# Designing a minibinder for a DUF3081 protein

The target is a DUF3081 domain-containing protein from Bacillales.

Target sequence: MSSDHTLNMLETLKYYCDSQITQTFSTDKQQIISVCYLKNNQSFEITYTETNIKKNFRYIESAAEEIEKALRN

Starting binder sequence: NNAIEVPQKYDDKITVSTTFEQIKSEGLSAETILTLQIKKAKKLLKRLENAPEKLDPSLIRGLKEAVRKFLAQ

Predicted structure:
């Protein structure tokens, strides 16, 4: 299960989606993922920055789980 | 890029960089881009000041600080 922090962060991206908020997560100077909410698709988009692979999630809990999985290094 | 950027710390090993209010620059002068960014930033600040519950308060605080700093320069 995803933490309340990750869920609240995603709710914030969705609530202010007109402002095009993107959060890019990094460790030791290496970017891991970027996260944004796409209003037109009604989904969160997670981009793996090294490979530029993009995954889209309509459910917030699915997006949160993927984010926490990606950051579990 | 034509976005407002704010760095934040997520936890001990993860940092996050937040960008928002992206303006597409195709065909627009720097002056026009800045004017649009100021207008959008003022609008976002009003929404952040009235943020509902169950959002990420540290992210909201960071966004407010970044917008106020941007508008003051």
């Amino acid at each position: 299960m995803s933490s309340d922090h990750t869920l609240n962060m995603l709710e914030t991206l969705k609530y202010y989606c007109d402002s095009q908020i993107t959060q890019t997560f990094s460790t030791d100077k290496q970017q891991i993922i970027s996260v944004c909410y796409l209003k037109n698709n009604q989904s969160f988009e997670i981009t793996y920055t090294e490979t530029n692979i993009k995954k889209n999630f309509r459910y917030i809990e699915s997006a949160a789980e993927e984010i926490e999985k990606a950051l579990r290094n | 890029n034509n976005a407002i950027e704010v760095p934040q710390k997520y936890d001990d090993k993860i940092t996050v960089s937040t960008t928002f209010e992206q303006i597409k620059s195709e065909g627009l002068s720097a002056e026009t881009i800045l004017t649009l960014q100021i207008k959008k930033a003022k609008k976002l600040l009003k929404r952040l000041e009235n943020a509902p519950e169950k959002l990420d308060p540290s992210l909201i605080r960071g966004l407010k600080e970044a917008v106020r700093k941007f508008l003051a320069q």

All structures and binding outcomes here are computed predictions, and none has been measured.

## Design 1: Ser17Gln/Ala51Gly/Asp56Asn

With these substitutions, the binder is predicted to rank far below the starting design, our first reference. In a binder loop, Asp56 hydrogen-bonds to target His5 and, through its backbone, Thr12, while resting against Asn8 and Met9. Asn56 only grazes these residues. Gln17 keeps the backbone bond to target Thr24, and position 51 stays marginal. Losing the charge at 56 may loosen the loop, though a flexible Gly51 could contribute.

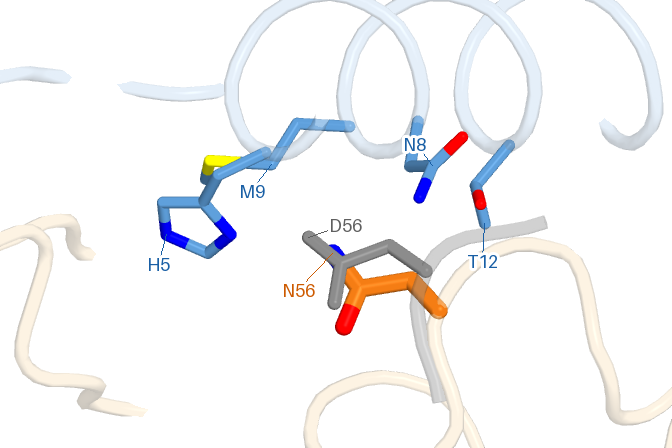
Asp56Asn beside target His5, Asn8, Met9 and Thr12, with the old side chain gray, the new one orange and target residues blue. In every panel, a dashed line is a polar contact in that particular model; the text goes by what most predictions agree on, which may be fewer bonds.

## Design 2: Tyr10Trp/Lys13Met/Leu48Met

The prediction here reads as a probable loss in affinity. On the binder's first strand, Trp10 keeps contact with target His5 and Phe25 and reaches Met9, but trades tyrosine's hydrogen bond to Thr6 for simple packing. Met13 stays peripheral, and Met48 still meets target Tyr16. Hydrogen bonds from binder Thr18 and the Arg47 backbone also disappear, so the larger ring's reach may not repay the polar contacts lost.

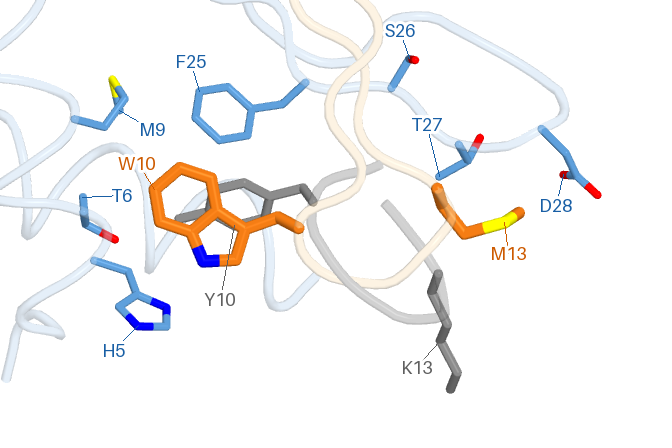
Tyr10Trp and Lys13Met with target His5, Thr6, Met9 and Phe25 through Asp28.

## Design 3: Lys13Gly/Phe20Tyr/Ile23Pro

This change seems to help predicted binding, and all three substitutions enter the new reference. At the end of the binder's second strand, Tyr20 keeps phenylalanine's contact with target Ile21 and adds Ser19, plausibly because a hydroxylated ring suits this partly polar site. Binder Asp12 gains a hydrogen bond to the target Met1 backbone, although some packing on target Phe25 is lost. Gly13 and Pro23 make little or no contact, but could matter by shaping the backbone.

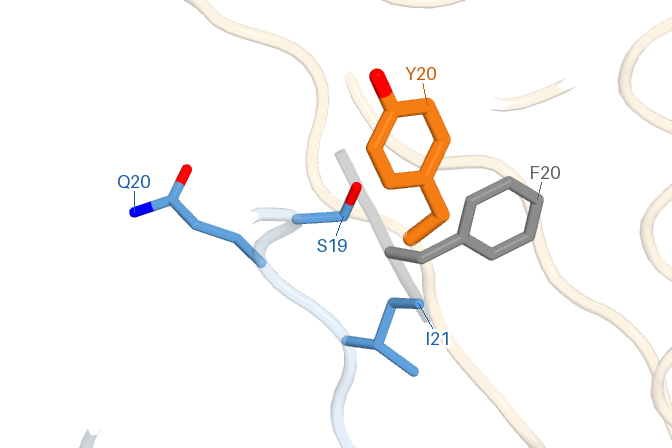
Phe20Tyr with target Ser19, Gln20 and Ile21.

## Design 4: Val16Ala/Tyr20Phe

As long as it carries this pair, the binder is expected to underperform the reference. Val16, in the second strand, lies against target Met9, Gln23 and Phe25, whereas alanine reaches only Phe25. Phe20 merely brushes target Ser19 and Ile21, where tyrosine sits closely. Both substitutions trim atoms from the interface, and new hydrogen bonds from binder Tyr10 apparently do not compensate.

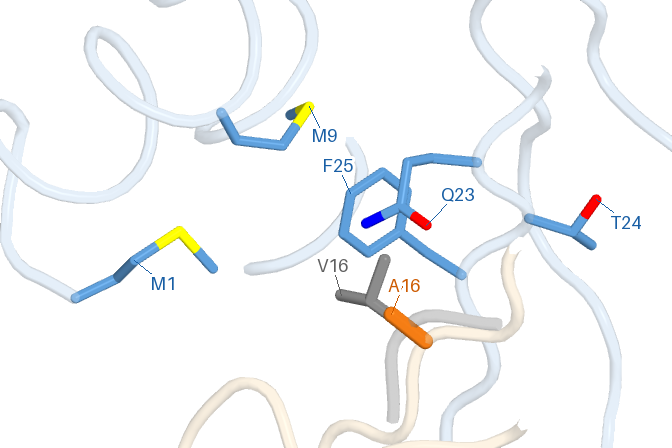
Val16Ala with target Met1, Met9, Gln23, Thr24 and Phe25.

## Design 5: Thr18Ile/Arg47Glu/Pro52Lys

Per the model, this set probably impairs recognition severely. Arg47, on the binder's first helix, lies along target Tyr15 and Tyr16 and hydrogen-bonds with both. The shorter, oppositely charged glutamate retains only a glancing contact with Tyr16. Lys52 largely gives up proline's packing on target Tyr15, and Ile18 loosens from target Gln23. Releasing the tyrosine pair is a likely cause, though the three effects cannot be separated.

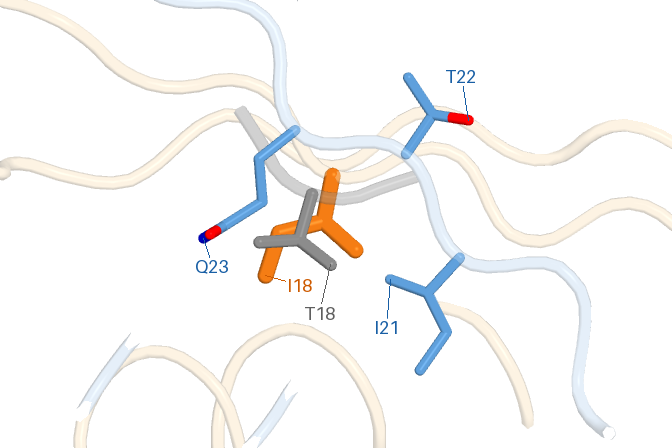
Thr18Ile with target Ile21, Thr22 and Gln23.

## Design 6: Ile14Leu/Lys54Ile/Asp56Tyr

With these substitutions, predicted binding falls far below the reference. The model cannot place the binder reliably, so we can reason only from the old contacts. Ile14 touches target Met1 and Leu71, Lys54 forms a salt bridge with target Glu11, and Asp56 sits against target Asn8 and Met9. Isoleucine cannot make that salt bridge, and tyrosine may be too bulky at 56.

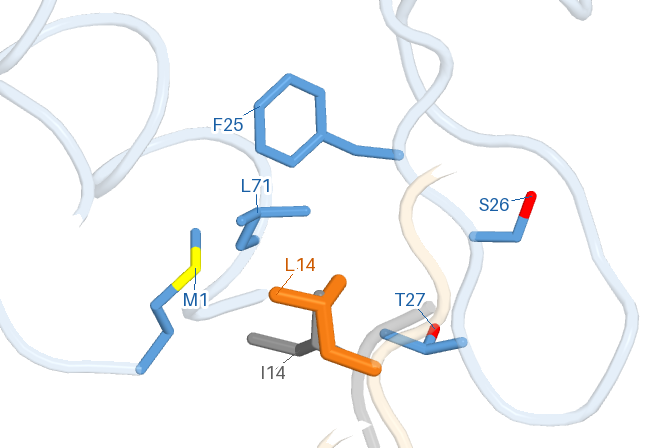
Ile14Leu with target Met1, Phe25, Ser26, Thr27 and Leu71.

## Design 7: Tyr10Asp/Gly13Leu/Arg47His

Our reading of this set is a loss in predicted affinity. Asp10 abandons the aromatic ring's contacts with target Met1 and His5, while Leu13 remains on the fringe. His47 holds target Tyr16 but loses both the packing and the hydrogen bond to Tyr15. Together with design 5, this suggests that spanning both tyrosines takes arginine's length.

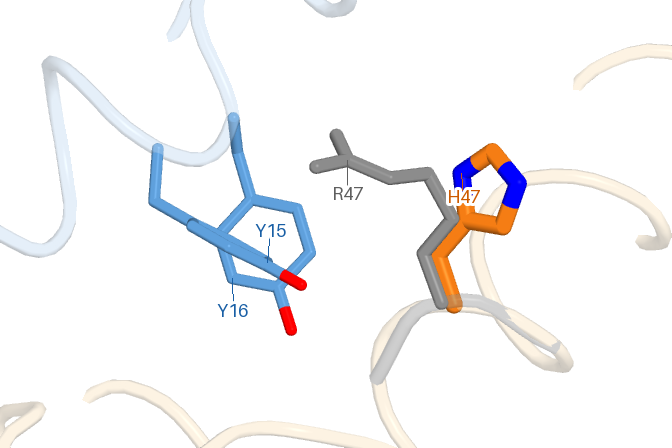
Arg47His with target Tyr15 and Tyr16.

## Design 8: Tyr20Leu/Leu55Tyr

This change seems to hurt modelled binding. Binder loop residue Leu55 nestles among target Glu11, Thr12, Tyr15 and Tyr16. Tyrosine, despite its size, loses Tyr16, and Leu20 keeps target Ser19 but loses Ile21. The salt bridge from binder Lys54 also goes. Poorer nonpolar packing at either substituted site could explain the decline.

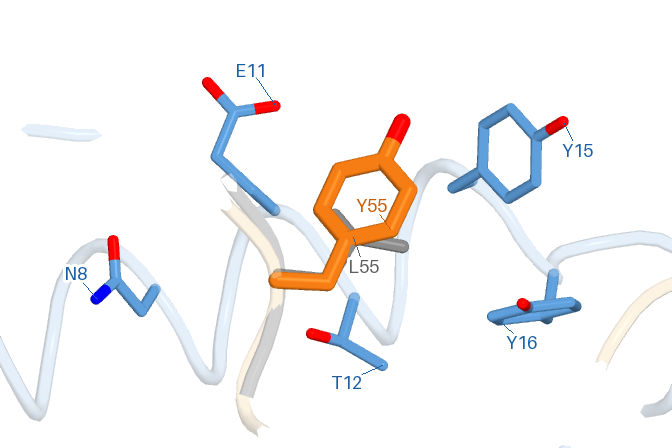
Leu55Tyr with target Asn8, Glu11, Thr12, Tyr15 and Tyr16.

## Design 9: Val16Arg/Leu55Phe/Asp56Glu

While it includes these substitutions, the binder is expected to trail the reference by a wide margin. Arg16 keeps target Phe25 but loses valine's contacts with Met9 and Gln23. Phe55 and Glu56 preserve their predecessors' partners, and Glu56 even adds a hydrogen bond to target His5. A long, charged side chain in valine's compact site is therefore the leading suspect, although the enlarged loop residues could also introduce strain.

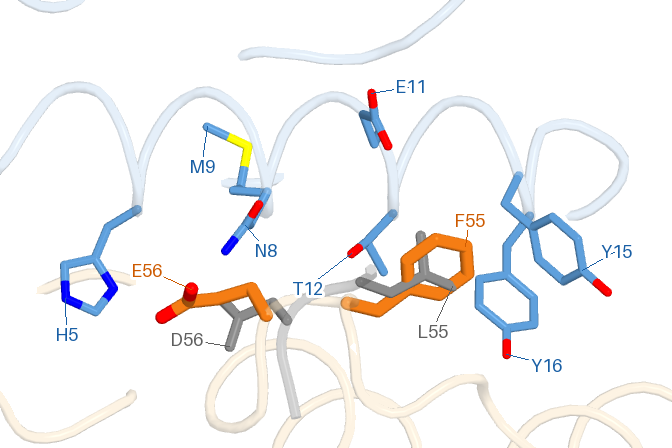
Leu55Phe and Asp56Glu with target His5, Asn8, Met9, Glu11, Thr12, Tyr15 and Tyr16.

## Design 10: Thr15Asn/Tyr20Asn/Leu48Val

According to the model, this set probably damages recognition badly, and no trustworthy bound structure emerges. In the reference, Thr15 pairs its backbone with target Ser26, Tyr20 covers target Ser19 and Ile21, and Leu48 meets target Tyr16. Asparagine generally favors strands less than threonine or tyrosine does, and valine is shorter than leucine, so both strand pairing and helix packing may suffer.

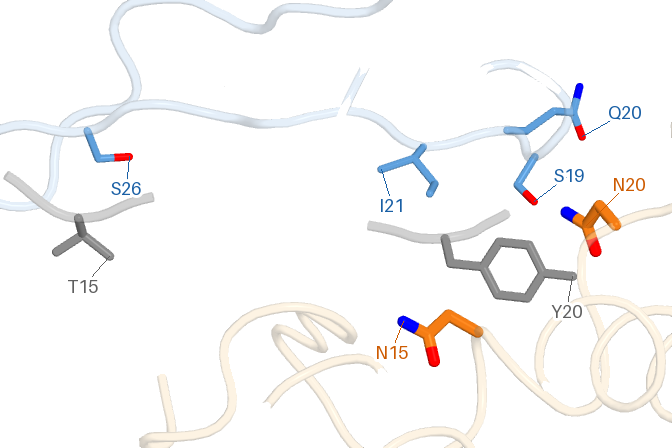
Tyr20Asn and Thr15Asn, laid onto the reference pose, with target Ser19, Gln20, Ile21 and Ser26.

## Design 11: Tyr20Trp/Leu44Lys/Asp56Ala

With this trio, the binder likely ranks below the reference in computed affinity. Trp20 only skims the target loop that tyrosine contacts closely. On the first helix, Lys44 exchanges leucine's packing against target Tyr16 for a hydrogen bond to Ser19. Ala56 keeps target Asn8 and the backbone bond to Thr12 but loses Met9. Each site gives up packing, which the new polar contacts seem unable to replace.

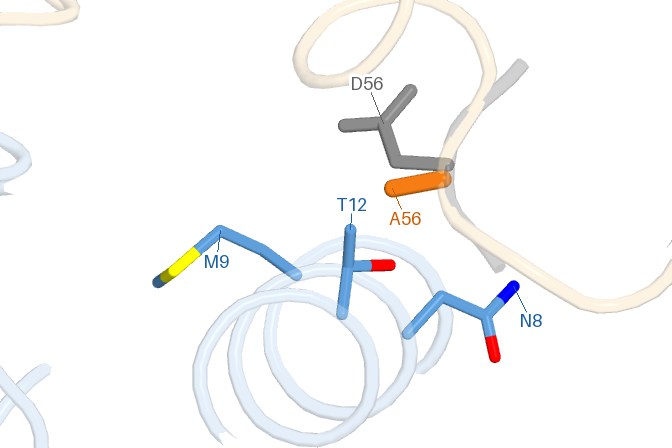
Asp56Ala with target Asn8, Met9 and Thr12.

## Design 12: Pro52Ser/Lys54Arg/Leu59Tyr

The prediction points to a large loss in affinity, with the binder's placement too uncertain to assign new contacts. In the reference, Pro52 rests on target Tyr15, Lys54 pairs with target Glu11, and Leu59, on the second helix, meets target Thr12. Arginine conserves the charge, so suspicion falls more on a loop loosened by serine or on crowding by Tyr59.

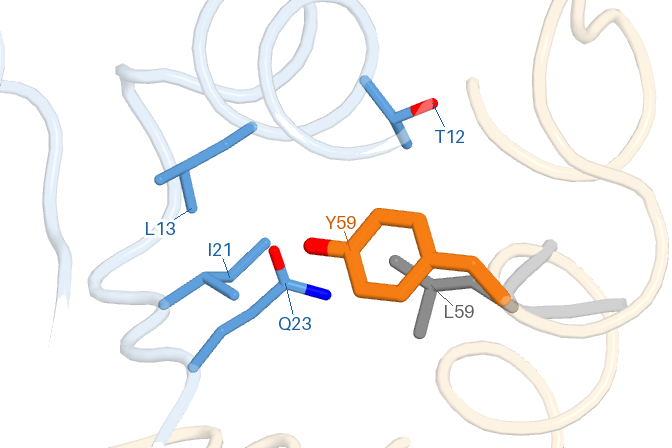
Leu59Tyr with target Thr12, Leu13, Ile21 and Gln23.

## Design 13: Ile14Leu/Ser17Asn/Ala51Leu

This change appears to weaken predicted binding. The local contacts do not explain why: Leu14 adds target Phe25 to Met1 and Leu71, Asn17 keeps the backbone bond to target Thr24, and Leu51 meets target Tyr16 more closely than alanine does. Elsewhere, binder Asp12 loses its hydrogen bond and Lys54 its salt bridge. Extra contact at the substituted sites does not guarantee a better design.

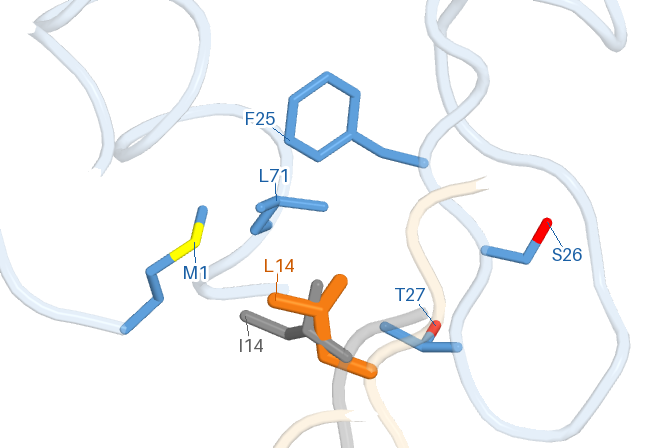
Ile14Leu among target Met1, Phe25, Ser26, Thr27 and Leu71.

## Design 14: Asp12Glu/Lys40Glu/Ser58Asp

As long as these substitutions are present together, the binder is expected to outbind the reference, which it now replaces. Direct contacts explain little. Glu12 loses the bond to target Met1, position 40 has no stable partner before or after, and Asp58 only comes within grazing distance of target His5. Binder Tyr10, however, gains hydrogen bonds to target Thr6 and packing on Phe25. That shift or the added negative charge might account for the gain.

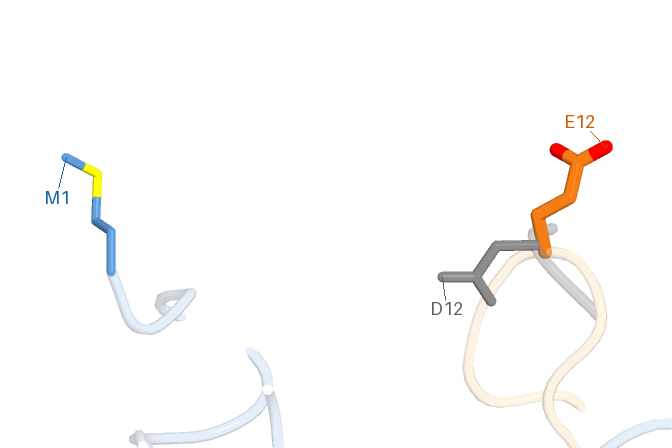
Asp12Glu with target Met1.

## Design 15: Glu21Leu/Leu59Phe

Per the model, this pair probably impairs recognition greatly. In the current reference, Leu59 fits among target Met9, Thr12, Leu13 and Gln23, where helix meets strand. Phenylalanine retains only Thr12 and Gln23, and nearby binder Asp56 and Leu63 lose packing too. Leu21 moves its backbone bond from target Gln20 to Ser19. As in design 12, an aromatic ring may fit poorly at 59.

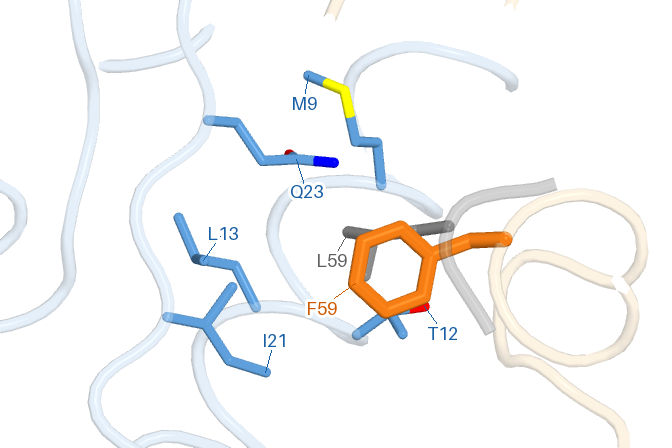
Leu59Phe with target Met9, Thr12, Leu13, Ile21 and Gln23.

## Design 16: Glu21Arg/Leu44Met/Lys54Gly

With these substitutions, the binder is predicted to rank alongside the reference, which stays unchanged. Arg21 keeps the backbone bond to target Gln20 despite the charge reversal, and Met44 preserves leucine's contacts with target Tyr16 and Ser19. Lys54 has no salt bridge in this reference and, like glycine, only brushes target Asn8. The set is probably tolerated because the existing interactions survive.

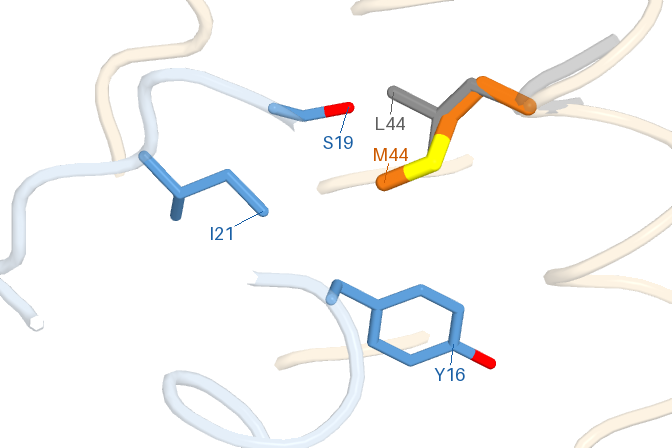
Leu44Met with target Tyr16, Ser19 and Ile21.

## Design 17: Glu12Asp/Lys69Ile

We can read this prediction as a probable gain in affinity, and both substitutions pass into the reference. Restoring Asp12 recovers the hydrogen bond to the target Met1 backbone, while binder Tyr10 gives up its bonds to target Thr6 and its packing on Phe25. Position 69 has no lasting target contact with either side chain, so isoleucine might act within the binder's second helix. Neither substitution can take sole credit.

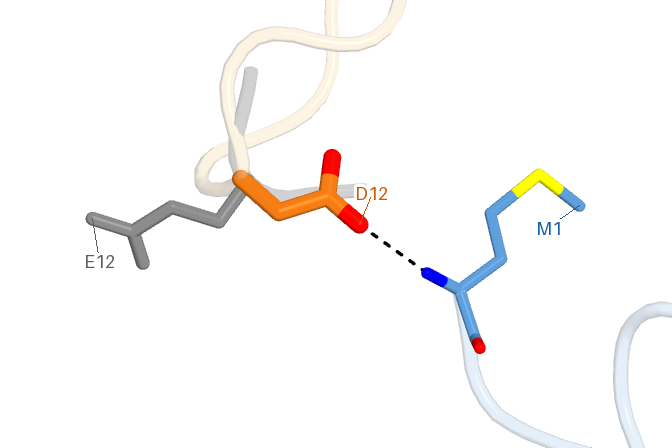
Glu12Asp with target Met1.

## Design 18: Gly13Tyr/Leu44Ser/Ala51Met

This change seems to hurt computed binding a great deal. Tyr13 and Met51 stay peripheral despite their added bulk. Ser44, like Lys44 earlier, swaps packing on target Tyr16 for a hydrogen bond to Ser19, and binder Arg47 loses its bond to target Tyr15. Since methionine is tolerated at 44, the pattern suggests that this position needs a sizeable nonpolar side chain.

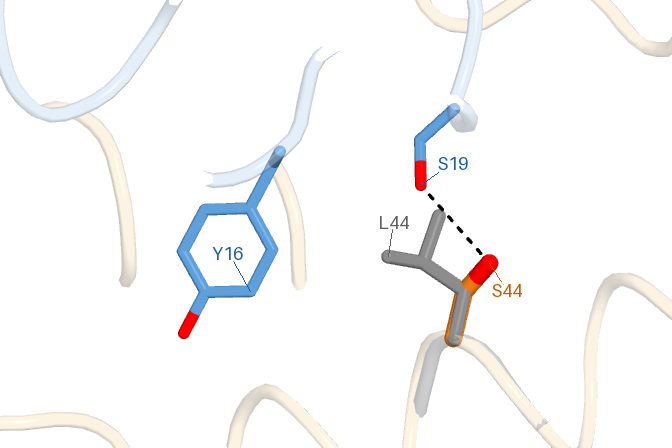
Leu44Ser with target Tyr16 and Ser19.

## Design 19: Thr18Ser/Leu63Pro

While it carries this pair, the binder is expected to fall far short of the reference. Ser18 keeps the hydrogen bond to target Gln23, and Pro63 adds target Tyr16 and Gln23 to leucine's contact with Ile21. However, proline lacks the backbone NH that a helix needs and may distort the binder's second helix. Consistent with a wider disturbance, binder Leu44 and Arg47 both lose interactions with target Tyr16.

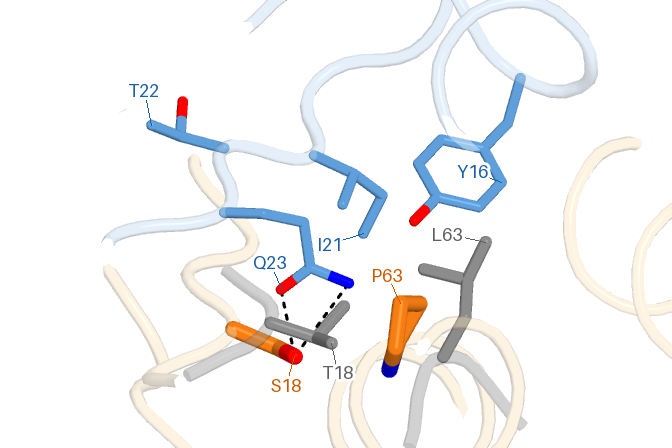
Leu63Pro and Thr18Ser with target Tyr16, Ile21, Thr22 and Gln23.

## What this target wants from a binder

The best overall is design 17, predicted to bind far better than the start and with a confidently modelled interface. It carries Lys13Gly/Phe20Tyr/Ile23Pro/Lys40Glu/Ser58Asp/Lys69Ile, position 12 having returned to aspartate.

Final binder sequence: NNAIEVPQKYDDGITVSTTYEQPKSEGLSAETILTLQIKEAKKLLKRLENAPEKLDPDLIRGLKEAVRIFLAQ

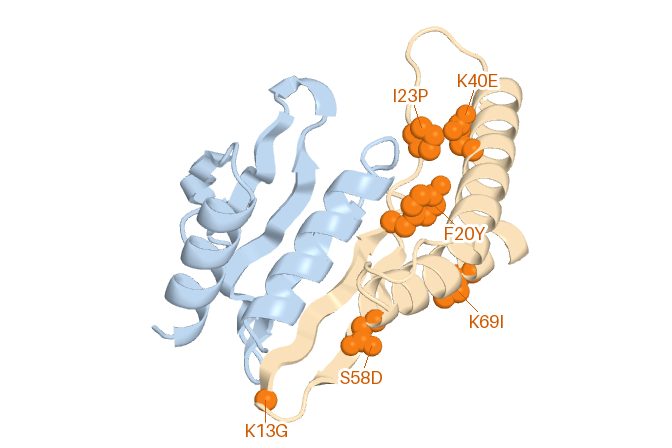
The whole final complex, with the target pale blue, the binder pale orange and side chains that differ from the start as orange spheres.

The retained substitutions lie outside the main final contacts, and even Tyr20 is no longer a steady partner. Because substitutions always come in groups, preferences at single positions remain inferences.

The predictions favor a binder strand whose backbone at 15, 17 and 19 pairs with target Ser26, Thr24 and Thr22, with position 21 continuing onto Gln20. Along it they favor branched side chains: Ile14 against target Leu71, Val16 against target Gln23 and Phe25, and Thr18 bonded to Gln23. Tyrosines at 10 and 20 flank this strand, and Asp12 reaches the target's first residue.

Around target Tyr15 and Tyr16, they favor a long Arg47 and nonpolar packing from leucine or methionine at 44, Leu48, Pro52 and Leu55. Beside these, a compact, acidic Asp56 meets target His5, Asn8, Met9 and Thr12, Leu59 sits between the target's helix and strand, and Leu63 covers target Ile21.

The predictions disfavor polar residues at 44, shorter ones at 47, aromatic rings at 55 or 59, a tiny or charged residue at 16, replacements for Asp56 or Tyr20, and proline within the binder's second helix. They favor preserving this core and exploring charge and backbone shape around its edges.